Interviewer: The target is a PKD domain-containing protein from Bacteroidota, possibly just one domain of it.

Target sequence: MKATSVLFVAFLFFAASCGKTPFPCFIVSEKEDSIPVNKMVYFNAICSDNAKEYFWAFPNDSVAYEEYVGYIFRDTGNAEVSLMVGNGNKTQRMVKHLHVVQ

Starting minibinder: SIVDEAFDALEAAIAQSPPAVATKMLRILRPTRAQRTGNPAEDLRQLRLVYQFWLDELERHAN

Designer: All structures and outcomes here are computed rather than measured.

Interviewer: In the first trial, is the binder's L49N variant predicted to bind more strongly?

Designer: No, far more weakly. L49, on the third helix, packs against target E53, F55, Y65 and M84. With asparagine, no reliable binding arrangement emerges. This largely hydrophobic patch probably cannot satisfy a polar amide.

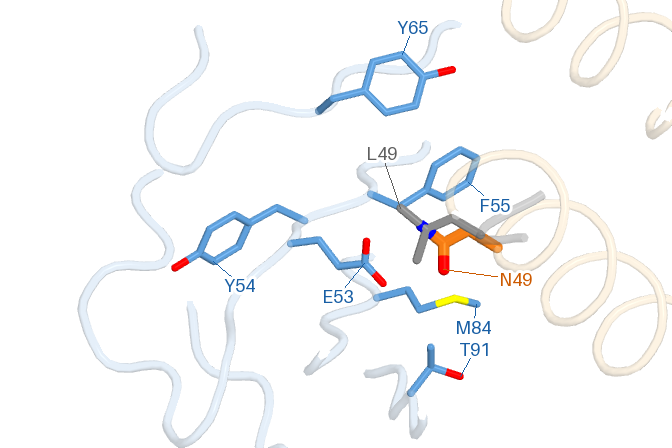
L49N beside target E53, F55, Y65 and M84, with the old side chain gray, the new one orange and target residues blue. Each close-up shows one of several predicted models, with close polar atoms joined by dashes; some don't hold up in repeat predictions, and the text doesn't count them.

Interviewer: Would F53W be expected to strengthen the grip?

Designer: No, the predicted grip weakens greatly. Binder F53 lies against target F55, A57 and R93. Tryptophan keeps these and adds S82 and M84, but the second helix's contacts rearrange, and binder T32 loses its hydrogen bond to target Y65. The larger ring may disturb the fit nearby.

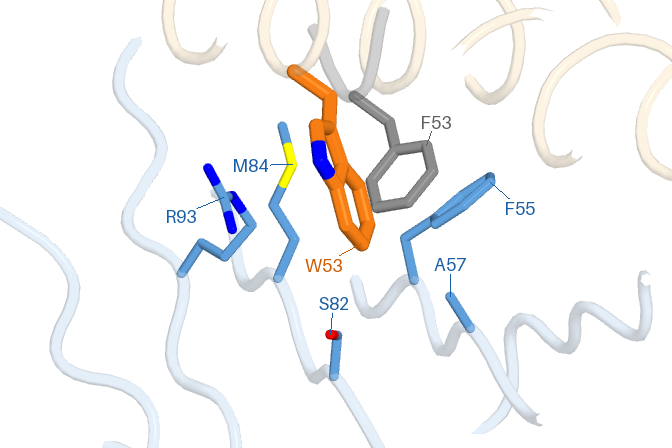
F53W with target F55, A57, S82, M84 and R93.

Interviewer: Is Q16S/K24E predicted to bind worse than the running best?

Designer: Yes, far worse. Q16, on the first helix, touches target M1, and K24, on the second, touches target D61. The variant has no dependable placement. Glutamate might repel D61, but the two changes cannot be separated.

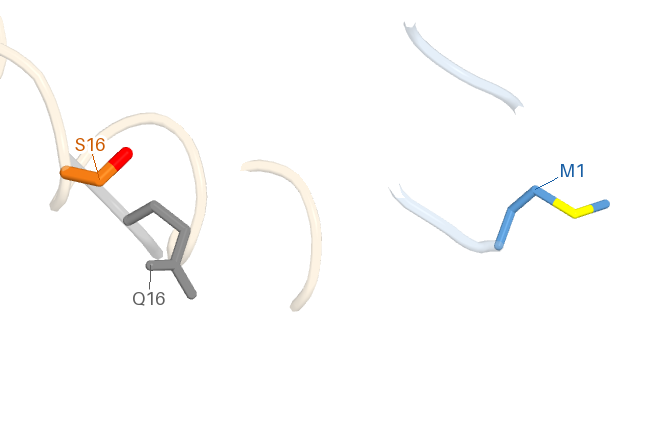
Q16S with target M1.

Interviewer: Rank R27G against the running best: which is modelled to bind more strongly?

Designer: The variant appears stronger and becomes the running best. Arginine forms a salt bridge with target D61, which glycine only grazes. Meanwhile, binder Q52 gains a hydrogen bond to the target's N89 backbone, and binder D56 meets target R93. Removing the long side chain may let the binder settle differently.

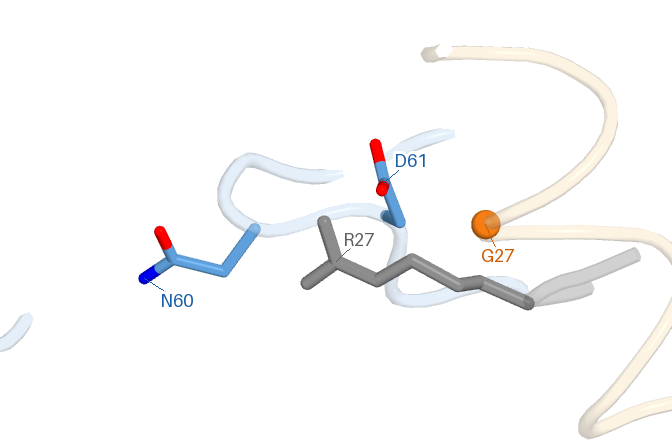
R27G with target N60 and D61.

Interviewer: How does L49A/Y51L compare in predicted affinity?

Designer: It falls far short, with no trustworthy docking. Alanine cannot fill leucine's space against target F55, Y65 and M84, and leucine at 51 removes an aromatic ring from target F13. Either could hurt, though L49N already suggests that 49 is sensitive.

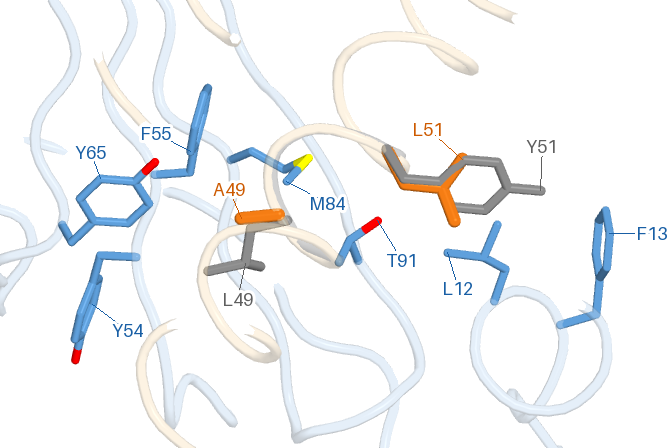
L49A/Y51L laid onto the earlier design's pose, with target F13, F55, Y65 and M84.

Interviewer: Is R45Y/R48Q a stronger binder in the model?

Designer: No, a much weaker one, and its position is uncertain. Both third-helix arginines form salt bridges with target E53, and R48 also hydrogen-bonds to the target's G88 backbone. Neutral replacements presumably leave that glutamate without its charged partners.

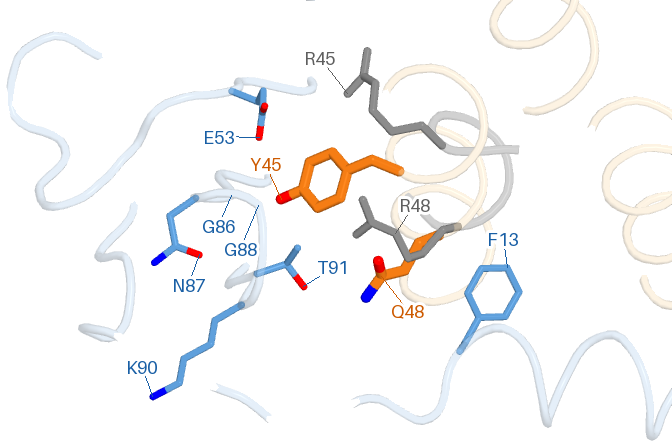
R45Y/R48Q with target F13, E53 and G88.

Interviewer: Would L10F tighten the predicted hold?

Designer: No, it loosens it. In the running best, this first-helix leucine has no consistent target contact, and phenylalanine only brushes target V9. Binder Q52 loses its hydrogen bond, and binder F53 loses contact with target M84 and R93. The extra bulk may shift the helices.

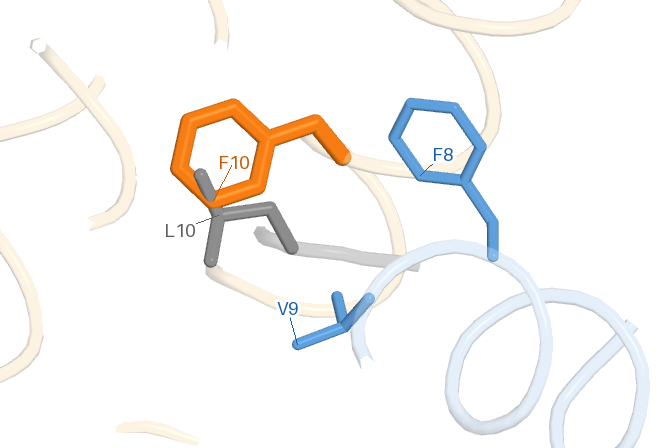
L10F with target F8 and V9.

Interviewer: Is Q46R expected to be worse than the running best?

Designer: No, they're comparable, so it isn't kept. Arginine preserves this third-helix position's packing on target Y65 and adds a salt bridge to E66. Losses elsewhere, including binder Q52's hydrogen bond, may offset that.

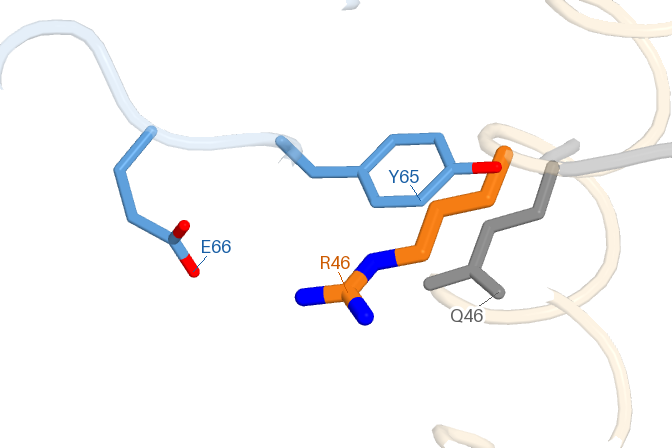
Q46R with target Y65 and E66.

Interviewer: Which is predicted to bind more strongly, R45Q or the running best?

Designer: The running best, by a wide margin. Glutamine cannot reproduce the salt bridge to target E53, and the model finds no convincing complex. Since this change comes alone, it shows that R45 matters, probably through its charge.

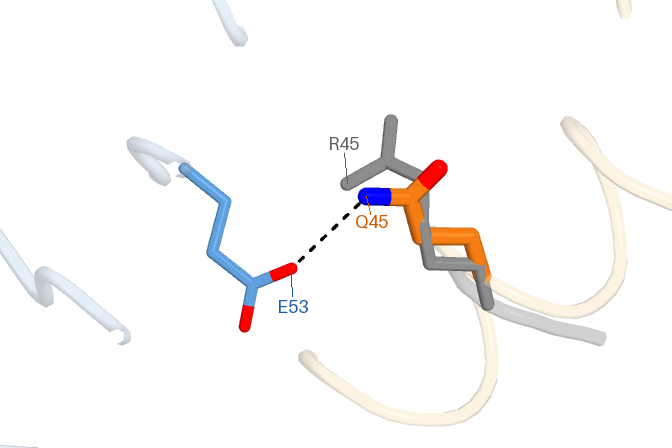
R45Q with target E53.

Interviewer: How does the computed affinity of R48N/Q52K compare?

Designer: It falls well short. Asparagine loses R48's links to target E53 and G88. Lysine keeps Q52's contacts with target N89 and T91, but not M84. The binder shifts, and its R45 salt bridge also goes. Weaker anchoring at target E53 is a plausible cause, though Q52K may contribute.

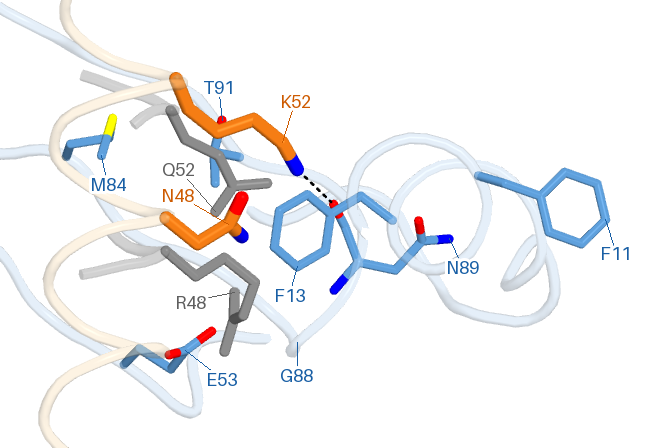
R48N/Q52K with target E53, M84, G88, N89 and T91.

Interviewer: Is L44K/F53V predicted to be stronger?

Designer: No, far weaker, without a well-defined binding mode. Binder L44 makes no lasting target contact, whereas F53 now covers target F55, A57, M84 and R93. Valine is probably too small for that surface, but lysine could also unsettle the third helix.

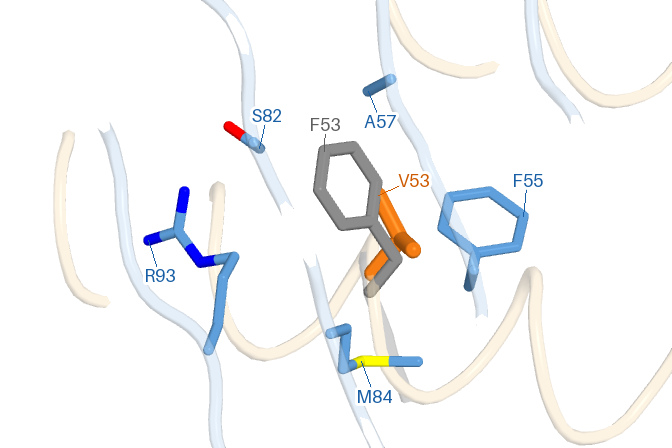
F53V laid onto the earlier design's pose, with target F55, A57, M84 and R93.

Interviewer: Would Q46R/E57D strengthen the modelled grip?

Designer: Yes, and both changes carry forward. R46 still packs on target Y65, and the shorter aspartate at binder 57 retains the salt bridge to target R93. Binder F53's backbone gains a hydrogen bond to R93, while binder R60 loses its salt bridge to target E80. Q46R alone makes little difference, which points to E57D or the combination.

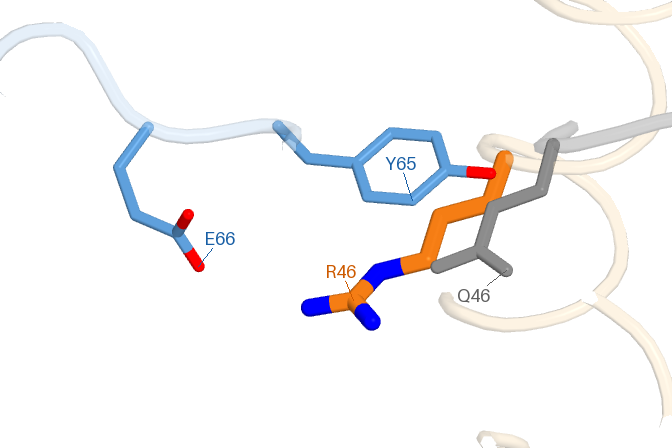
Q46R with target Y65 and E66.

Interviewer: Is I28L/P31L worse in the prediction?

Designer: No, about equal, and the running best stays. On the second helix, L28 keeps isoleucine's contacts with target D61 and V63 and adds F55 and A57. L31 reaches target D61, where proline has no regular contact. The added packing brings no clear gain.

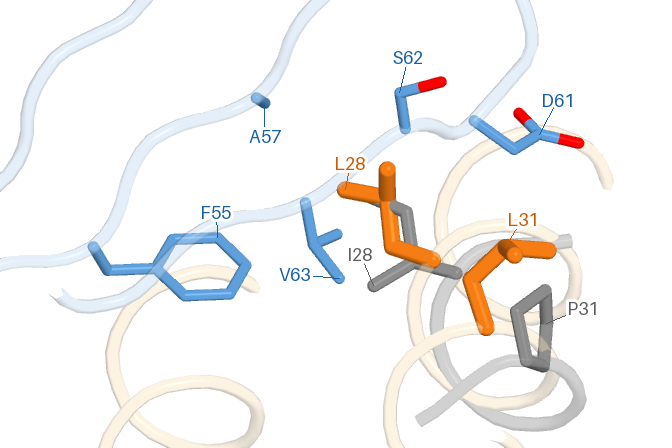
I28L/P31L with target F55, A57, D61 and V63.

Interviewer: Rank A9L against the running best for predicted binding.

Designer: They look equivalent, so alanine stays. Both side chains rest on target F8 from the first helix. Leucine finds no new partner, suggesting that this spot tolerates bulk without rewarding it.

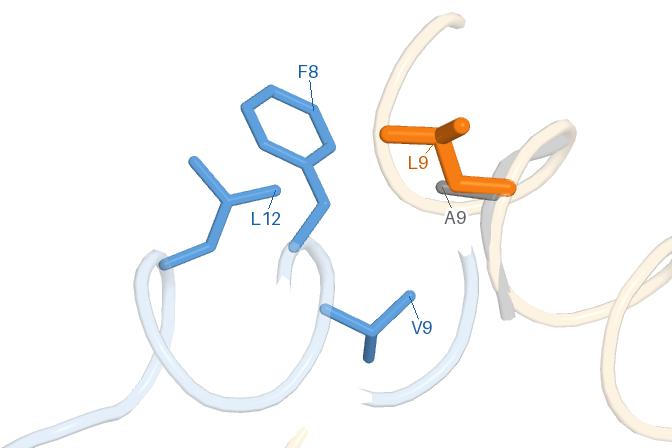
A9L with target F8, V9 and L12.

Interviewer: How does R45H/R48I compare in expected affinity?

Designer: It falls far below the running best and has no settled placement. The arginines pair with target E53, and R48 also contacts target F13 and G88. Isoleucine is uncharged and histidine mostly so, which again suggests that E53 needs positive partners.

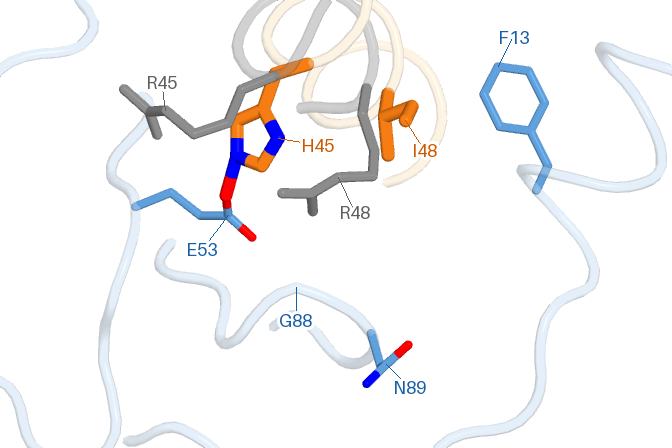
R45H/R48I with target F13, E53 and G88.

Interviewer: Is P31K/T32A a stronger predicted binder?

Designer: Yes, and it becomes the running best. Unlike proline, K31 packs on target D61 and hydrogen-bonds to the target's N60 backbone. Position 32 only skims target V63 and Y65, before and after. Binder Q35 gains a hydrogen bond to V63's backbone. These polar contacts may explain the gain, but neither change can be credited alone.

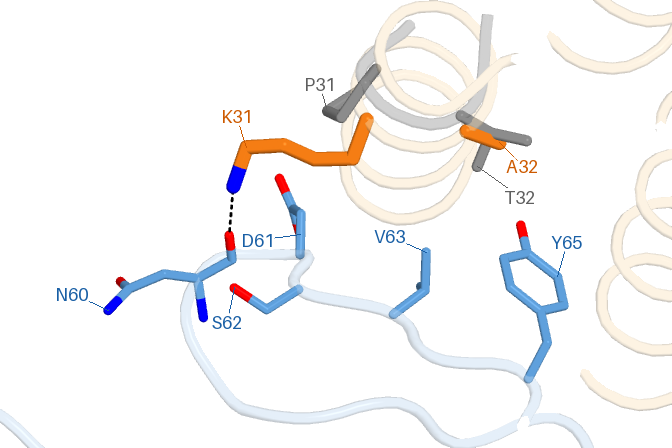
P31K/T32A with target N60, D61, V63 and Y65.

Interviewer: Would R48K/Q52Y strengthen binding in the model?

Designer: No, it stays roughly level, and the pair isn't kept. Lysine preserves the packing on target F13 and the salt bridge to target E53. Tyrosine still meets target M84 and T91, trading the N89 hydrogen bond for packing. Charge at 48 seems to matter more than arginine itself.

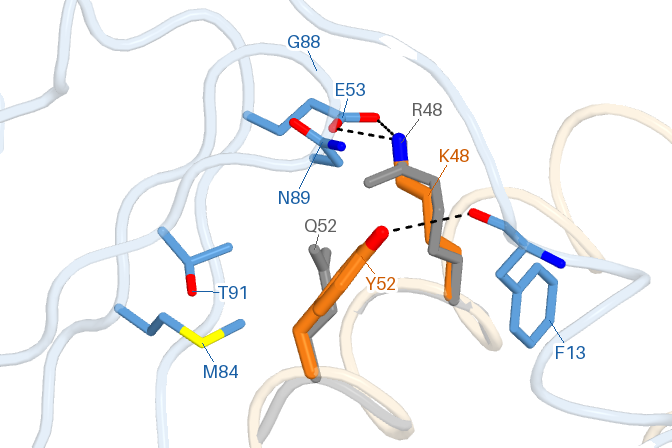
R48K/Q52Y with target F13, E53, M84, N89 and T91.

Interviewer: Is Q16A predicted to be worse?

Designer: No, they're comparable, and glutamine stays. Its hydrogen bond to the target's M1 backbone gives way to simple packing, so that bond appears dispensable. This also casts suspicion on K24E in the earlier Q16S/K24E pair, without proving it responsible.

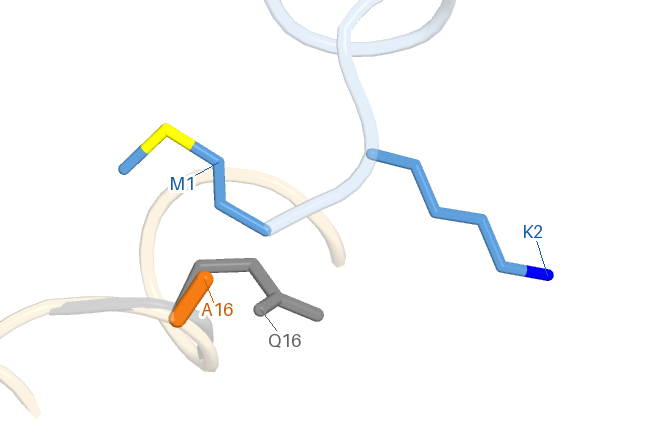
Q16A with target M1 and K2.

Interviewer: Which has the stronger computed binding, G27N or the running best?

Designer: Neither; they look alike, so glycine remains. Asparagine packs against and hydrogen-bonds to target D61, but binder K31 loses its packing there. One contact may simply replace the other.

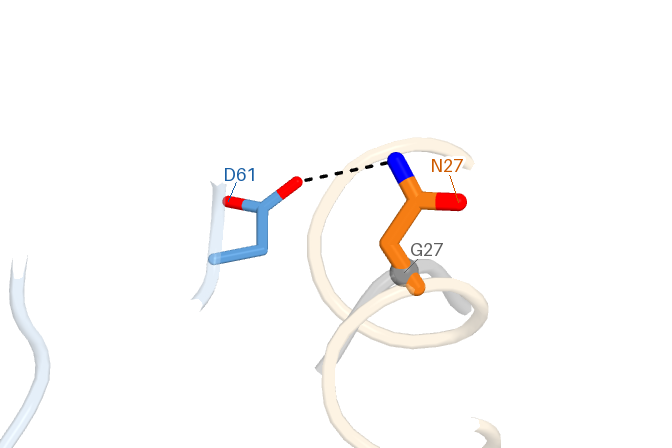
G27N with target D61.

Interviewer: Which design is best overall?

Designer: The one carrying R27G/P31K/T32A/Q46R/E57D. It is predicted to bind far better than the start, with a confidently modelled interface.

Final sequence: SIVDEAFDALEAAIAQSPPAVATKMLGILRKARAQRTGNPAEDLRRLRLVYQFWLDDLERHAN

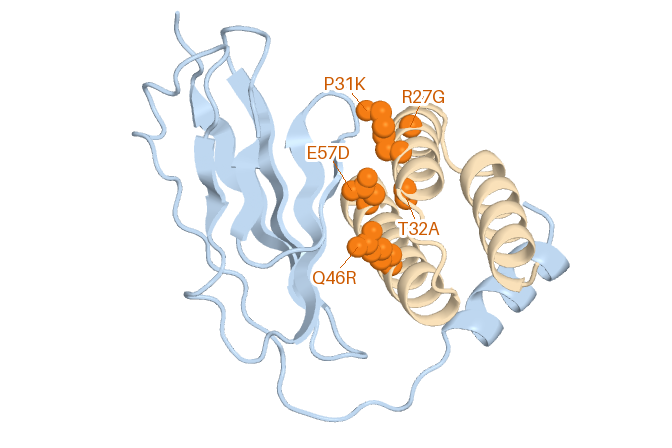
The final complex, with the target pale blue, the binder pale orange and side chains that differ from the start as orange spheres.

Interviewer: What does this target want from a binder?

Designer: The predictions favor an interface carried by the third helix. Keep arginine at binder 45 and a positive charge at 48, both facing target E53. They favor leucine at 49 and phenylalanine at 53 against the hydrophobic surface around target F55 and M84, with aspartates at 56 and 57 pairing with target R93. Binder Y51 rests on target V9 and F13, though its contribution is never isolated.

On the second helix, they favor glycine or asparagine over arginine at 27, and lysine at 31 together with alanine at 32, beside the target's N60 to Y65 stretch. Positions 9 and 16 look more forgiving.

Avoid neutralizing the charges facing target E53, making 49 polar, or enlarging 10 or 53. Shrinking 49 or 53 and making 24 acidic also look risky, although that evidence comes from paired changes. Extra contacts alone do not reliably improve predicted binding.